Interviewer: The target is an HTH merR-type domain-containing protein from Candidatus Schekmanbacteria, possibly just one domain of it: MQIGDLAKKANISLRTIRYYEELGILLPAERSAGGFRRYDKKDFNKVMTIQRLKSVGLTLSEIKELFTIRKKSSVGGEAARKIYDFLEKRSFGLDERIEKFQQIKEDIEVSKELVKKCFECKRKINNCLRECNIKGKYKEVPKLFSAVI

The starting design is a 74-residue minibinder: SARRLRRLARRLEEIGFALLDLAWRMEQALGGPDGKNASPEARRAFRRFLAFVDALFAFYRRVKREVRREERRE

Co-folded model of the target and the binder:
């Protein structure tokens, strides 16, 4: 496929593809008989992998490091261990992010239930915290609830 | 010297990675490649940034060519 097809399929700019080549993340494109750059399925898979890794927080420099581990290693076992360690570190980082999202979701659900108790409240906003005993009645209110009330 | 030029090329390469990482983040915030779905003001700022990125890569290419010339002389 040509550079325009690759850019369209991968939803990135032609500029980005050319600079990936310049920085050595992609191999230099092969040329067709007409002189156009040609990209294959391996190039597309690599670009898509780059995009997925960037979406979870890796820099392009880290991604290039990962892609070159086998080339820089003299023994397959050495390369495999380095790749495993790299992937394990990223997996742990993702676990931490998942935990944060789960905690936020729990805070939202508790806050929803507390706010429901205010649906029929007729107090003026200025008097809400002074005259309302929701905090006194519930020993632990999420910080999210406290921030919005 | 070839050594100084190689060091400069490595620094430009590092900057190129950082600028492409930043360009990607800006594209995500702007709703697509080259910021095509952004306000006119945001698109102008993004284009000025991309012009800087293009200039850096042009300079990087020149430095790499000069490295090869110096290596052949040594």
């Amino acid at each position: 496929m040509q550079i325009g097809d690759l850019a369209k399929k991968a939803n990135i700019s032609l500029r980005t593809i050319r600079y990936y080549e310049e920085l050595g993340i992609l191999l230099p494109a092969e040329r067709s008989a007409g002189g156009f750059r040609r990209y294959d399925k391996k190039d597309f898979n690599k670009v898509m992998t780059i995009q997925r890794l960037k979406s979870v927080g890796l820099t392009l420099s880290e991604i290039k490091e990962l892609f070159t581990i086998r080339k820089k290693s003299s023994v397959g076992g050495e390369a495999a261990r380095k790749i495993y360690d790299f992937l394990e570190k990223r997996s742990f980082g993702l676990d931490e992010r998942i935990e944060k999202f789960q905690q936020i979701k729990e805070d939202i659900e508790v806050s929803k239930e507390l706010v429901k108790k205010c649906f029929e409240c007729k107090r003026k906003i200025n008097n809400c915290l002074r005259e309302c005993n929701i905090k006194g009645k519930y020993k632990e209110v999420p910080k999210l609830f406290s921030a919005v009330i | 010297s070839a050594r100084r030029l190689r060091r400069l090329a490595r620094r430009l390469e590092e900057i190129g990675f950082a600028l492409l990482d930043l360009a990607w983040r800006m594209e995500q915030a702007l709703g697509g490649p080259d910021g095509k779905n952004a306000s006119p003001e945001a698109r102008r700022a993004f284009r000025r940034f991309l012009a800087f990125v293009d200039a850096l890569f042009a300079f990087y290419r020149r430095v790499k060519r000069e490295v090869r010339r110096e290596e052949r002389r040594e």

Where do they meet?

Designer: On a mostly helical surface of the target. The binder's first helix lies against target Y19, L23 and L60 and reaches K54 and K64, while its second helix faces target R15, Y19 and E22. All structures and binding effects here are computed predictions, with no experimental measurement behind them.

Interviewer: Binder L50, in the second helix, rests against target R15. What does L50M do to the strength of the complex?

Designer: It is predicted to strengthen it, so this mutant becomes the running best. M50 meets the same arginine. Its flexible, unbranched chain may fit better along the nonpolar stem of that side chain.

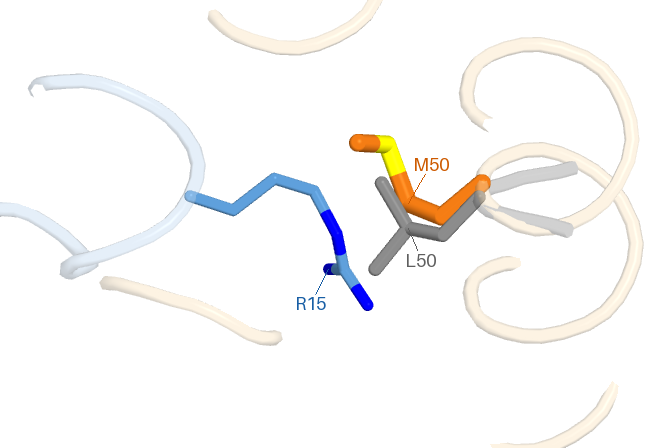
L50M beside target R15, with the old side chain in gray, the new one in orange and target residues in blue. Only one of the repeated predictions is pictured each time, with dashes for its possible hydrogen bonds; the text follows the consensus of the predictions, so the two can differ.

Interviewer: Binder F17, in the first helix, touches target L23, I25, L60, S61 and K64. The binder's loop residue P33 touches target N11 and I12, and its second-helix R61 forms a salt bridge with target E22. True or false: F17A, P33V and R61N together make a weaker binder.

Designer: True, the prediction is weaker, and they are dropped. A17 only grazes target L23, L60 and S61. V33 adds target S13, and N61 has a hydrogen bond to E22 in place of the salt bridge. Lost hydrophobic packing at 17 is a plausible cause, but the changes can't be separated.

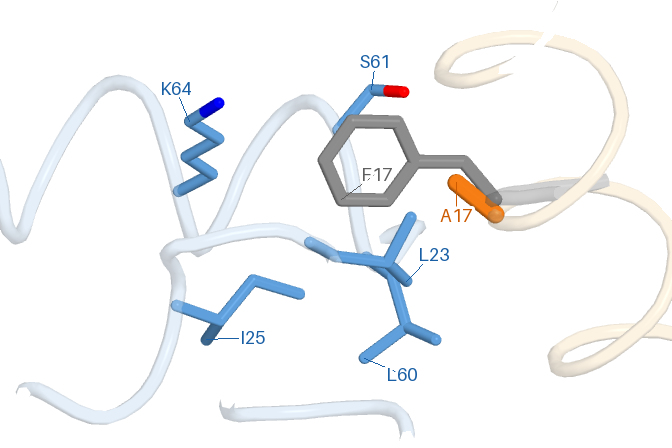
F17A with target L23, I25, L60, S61 and K64.

Interviewer: Binder Y60, in the second helix, just brushes target E22 and L23. Would you expect Y60F to destabilise the complex?

Designer: Yes, the complex is likely destabilised, so tyrosine stays. F60 does settle against E22, and the contacts don't explain the loss. Perhaps the hydroxyl suits this partly polar edge.

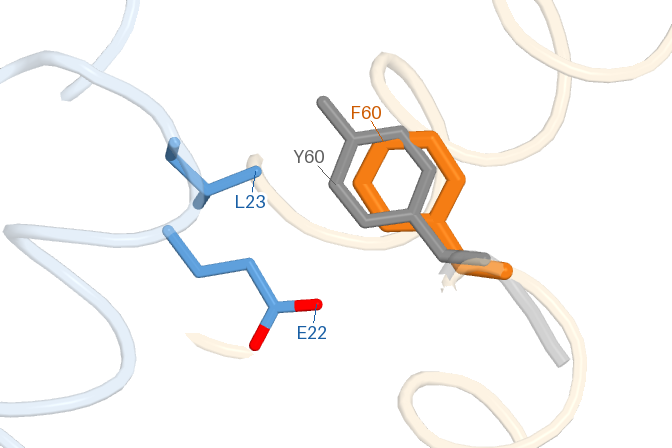
Y60F with target E22 and L23.

Interviewer: Return to binder F17 and the patch around target L23, I25 and L60. Label F17V alone as gain, loss or neutral for binding.

Designer: A predicted loss, and it isn't kept. V17 retains target L23, L60 and S61 but no longer reaches I25 or K64, though binder E13 now leans on that lysine. Valine may be too short for the patch, and its beta-branching suits helices poorly.

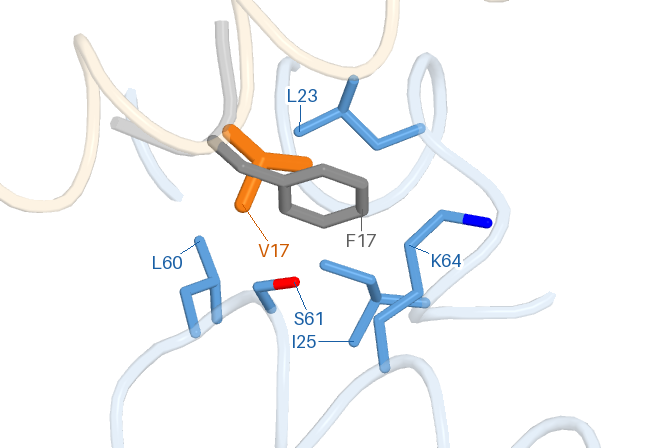
F17V with target L23, I25, L60, S61 and K64.

Interviewer: Binder R61 lies along target E22 and pairs with its charge. Would R61Y hurt the binder's grip?

Designer: Yes, predicted binding weakens sharply, so arginine remains. Y61 hardly meets E22. A stiff ring probably can't bring its polar tip to the carboxylate as a flexible chain can.

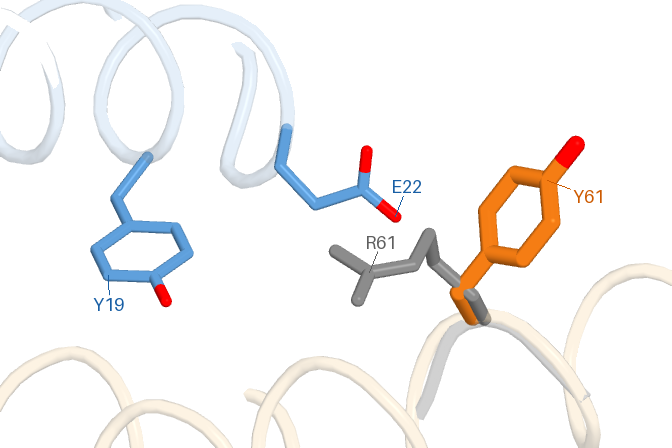
R61Y with target Y19 and E22.

Interviewer: Binder V53, in the second helix, sits against target Y19. What does V53A do to the complex?

Designer: It weakens it in the prediction and is set aside. A53 scarcely reaches Y19, suggesting that a lone methyl group leaves the ring poorly covered.

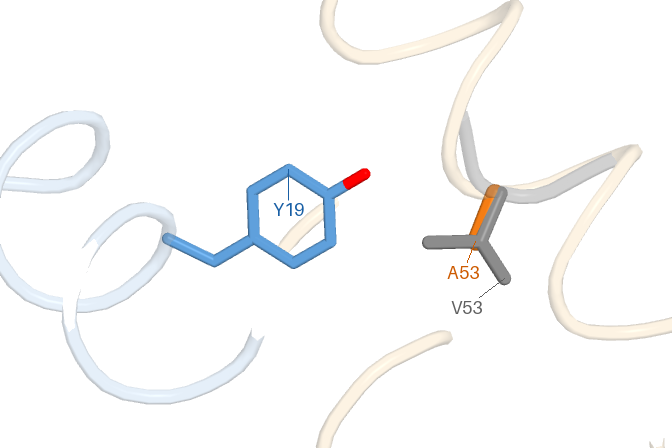
V53A with target Y19.

Interviewer: Take the same valine against target Y19. True or false: V53Y makes a weaker binder.

Designer: True, it is predicted to be far weaker, and valine stays. Y53 still contacts Y19 but gains no new partner. With alanine also worse, I infer a snug space that valine fills and tyrosine crowds.

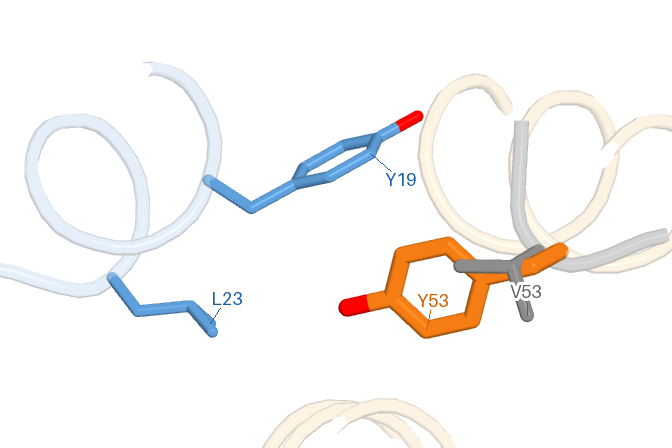
V53Y with target Y19 and L23.

Interviewer: In the binder's first helix, F17 covers target L23, I25, L60, S61 and K64, while A23 and R25 have no lasting target contact. Would you expect F17L, A23Q and R25A together to destabilise the complex?

Designer: No, it is likely stabilised, and all three join L50M in the running best. L17 touches target L23, L60 and S61, Q23 gains a hydrogen bond to target T16, and A25 stays clear of the target. The new bond may help. Leucine has the same partners valine had, but is longer and more at home in a helix. No single change can be given the credit.

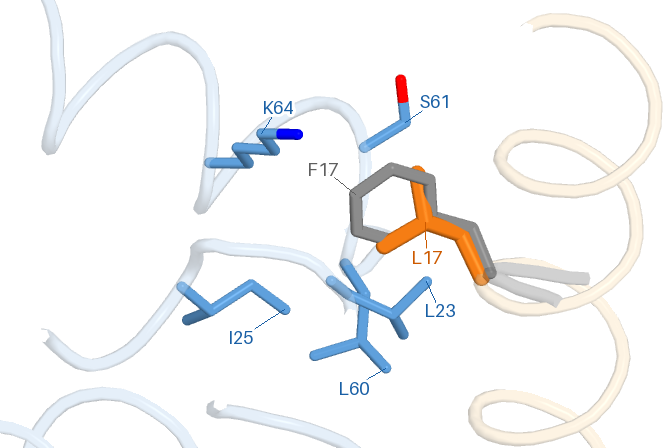
F17L with target L23, I25, L60, S61 and K64.

Interviewer: Binder R61 still has its salt bridge to target E22. Is R61Q a gain, a loss or neutral?

Designer: Neutral, as predicted, so the running best keeps arginine. Q61 lies against E22 and hydrogen-bonds to it. Binder Y60 also closes on E22, and binder K64 forms a salt bridge with it. A long polar chain seems sufficient at 61, perhaps because the neighbouring lysine supplies the charge.

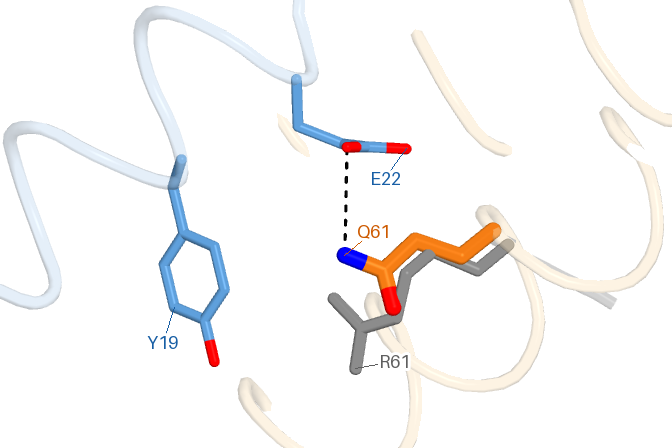
R61Q with target Y19 and E22.

Interviewer: Binder L20, in the first helix, nestles among target Y19, Y20, L23 and L60. Would L20F hurt the grip?

Designer: Yes, it is expected to weaken binding greatly, and it is discarded. F20 keeps Y19, Y20 and L60 but trades L23 for T16, and binder D54 no longer lies snugly against target R15. The ring probably fits this hydrophobic centre badly and disturbs the packing nearby.

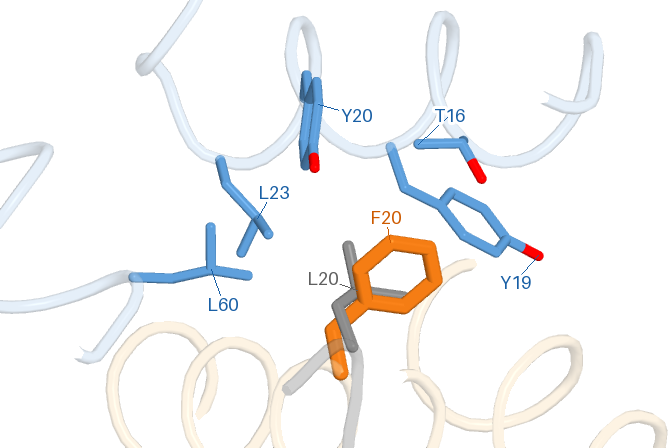
L20F with target T16, Y19, Y20, L23 and L60.

Interviewer: Binder M50 rests on target R15. What does M50W do to the complex's strength?

Designer: The model has it weakening, so methionine stays. W50 touches both R15 and Y19, but binder Q23 loses its hydrogen bond to target T16. The bulky ring may shift the fit, costing more than the added contact returns.

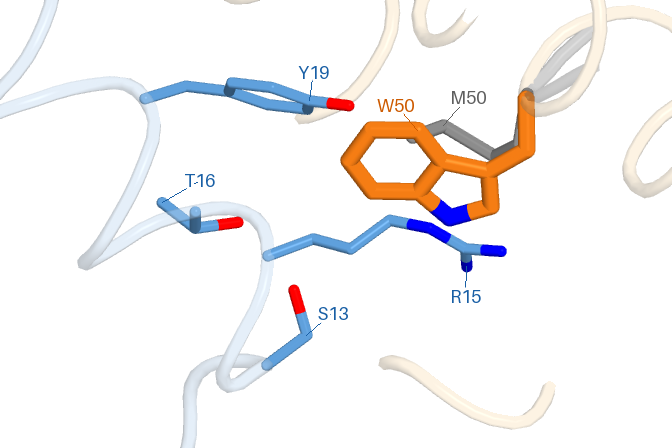
M50W with target S13, R15, T16 and Y19.

Interviewer: Binder I15, in the first helix, makes no consistent contact with the target. True or false: I15A makes a weaker binder.

Designer: False, it is predicted to become stronger, and I15A enters the running best. A15 doesn't touch the target either, so its contacts offer no explanation. Alanine favours helices and might steady the one carrying binder L17, L20 and D21.

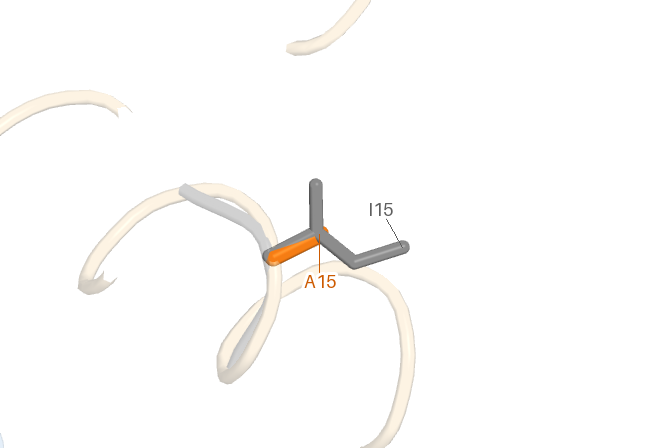
I15A, with no target residue close enough to be drawn.

Interviewer: Binder L17 now touches target L23, I25, L60 and S61. Binder Q23 hydrogen-bonds to target T16, and binder P33 meets target N11 and I12. Would you expect L17Y, Q23G and P33V together to destabilise the complex?

Designer: Yes, it is likely much less stable, and none is kept. Y17 retains leucine's partners and adds hydrogen bonds to target K64 and the backbone of target L23, while V33 adds target S13. But G23 lets go of T16, binder E13 loses its salt bridge to target K64, and binder L20 loses target L23. Tyrosine may displace its neighbours, and glycine may loosen the helix, though their shares are unknown.

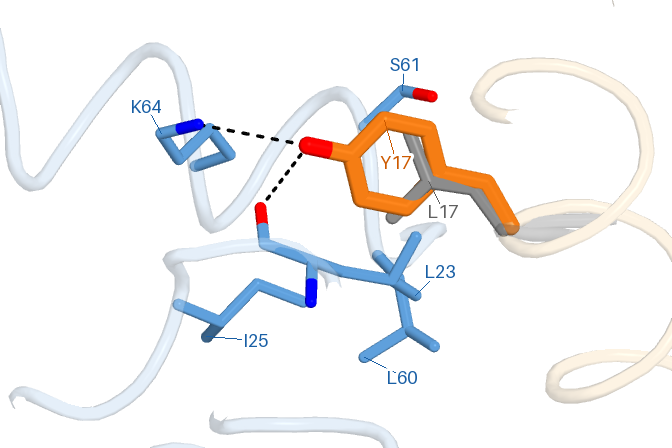
L17Y with target L23, I25, L60, S61 and K64.

Interviewer: Binder F57, in the second helix, lies against target Y19, E22 and L23. How would you label F57Y: gain, loss or neutral?

Designer: A large predicted loss, so phenylalanine stays. Y57 has the same partners, and binder Y60 and K64 gain contact and a salt bridge, respectively, with target E22. However, binder L17 loses target I25 and binder V53 loses target Y19. There may be no room for the hydroxyl without pushing the hydrophobic surfaces apart.

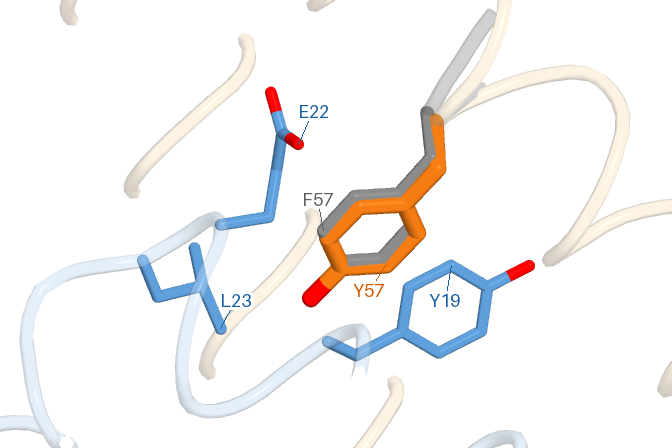
F57Y with target Y19, E22 and L23.

Interviewer: Binder D21, in the first helix, forms a salt bridge with target K54, touches T59 and L60, and hydrogen-bonds to the L60 backbone. Would D21A hurt the grip?

Designer: Yes, severely, by the prediction, and aspartate is retained. A21 keeps only a faint contact with L60. Binder W24 loses target S55, and binder R61 loses its salt bridge to target E22. New salt bridges, from binder D34 to target R15 and binder K64 to target E22, don't compensate. The carboxylate probably anchors the helix by holding both a positive charge and a backbone NH.

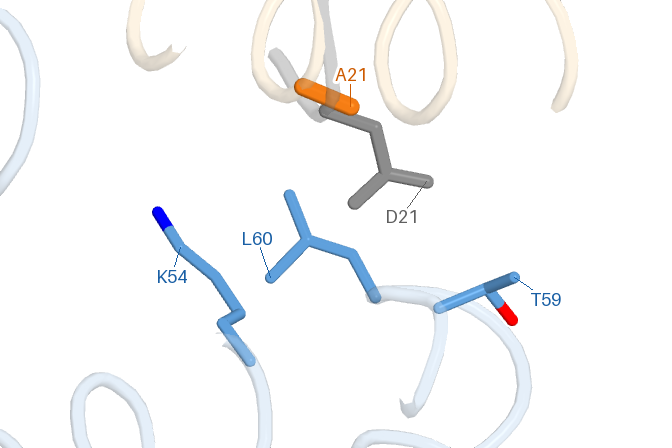
D21A with target K54, T59 and L60.

Interviewer: Binder E27, in the first helix, has no persistent target contact. What does E27S do to the complex?

Designer: It is predicted to weaken it, so glutamate stays. S27 makes no lasting contact either, which leaves the cause unclear. Serine is a poorer helix former, and the lost charge might have complemented target R15 at a distance.

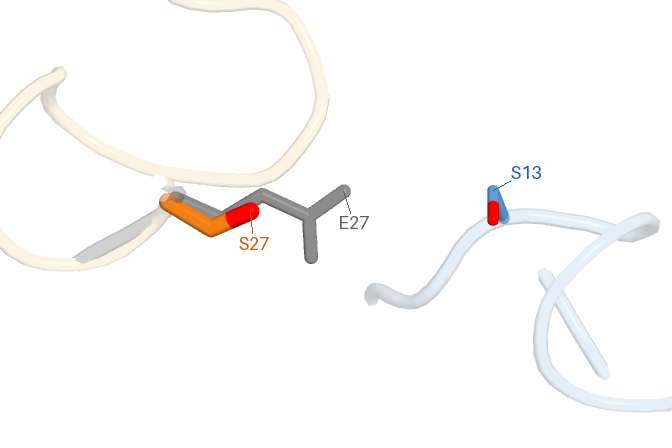
E27S with target S13.

Interviewer: Which design is best overall?

Designer: The one carrying I15A, F17L, A23Q, R25A and L50M. Its predicted binding is far better than the starting design's, and its interface is modelled with confidence. Its sequence is: SARRLRRLARRLEEAGLALLDLQWAMEQALGGPDGKNASPEARRAFRRFMAFVDALFAFYRRVKREVRREERRE

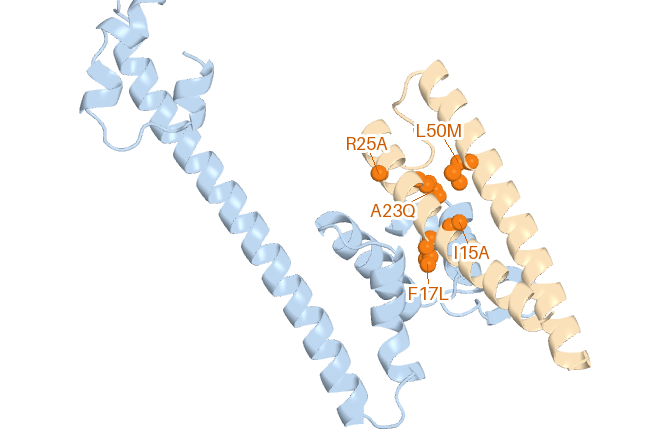
The whole final complex, with the target in pale blue, the binder in pale orange and side chains that differ from the start as orange spheres.

Interviewer: What does this target want from a binder?

Designer: The predictions favor a closely fitted hydrophobic centre over target Y19, L23 and L60. On the binder, that means leucine at 20, valine at 53, phenylalanine at 57 and a sizeable nonpolar residue at 17, leucine in the best design. Methionine at 50 suits target R15.

Around that centre, they favor aspartate at binder 21 for target K54 and the L60 backbone, and arginine or glutamine at binder 61 for target E22. Binder Q23 reaches target T16, though its own contribution is uncertain. Binder E13, W24 and D54 hold target K64, K54 and R15 respectively, but are never varied. At the binder's margins and beyond, alanine at 15, glutamate at 27 and tyrosine at 60 are preferred.

The changes to avoid, on these predictions, are bulky rings at binder 20, 50, 53 and 61, a hydroxyl on the ring at 57, valine at 17, alanine at 53 and loss of the carboxylate at 21.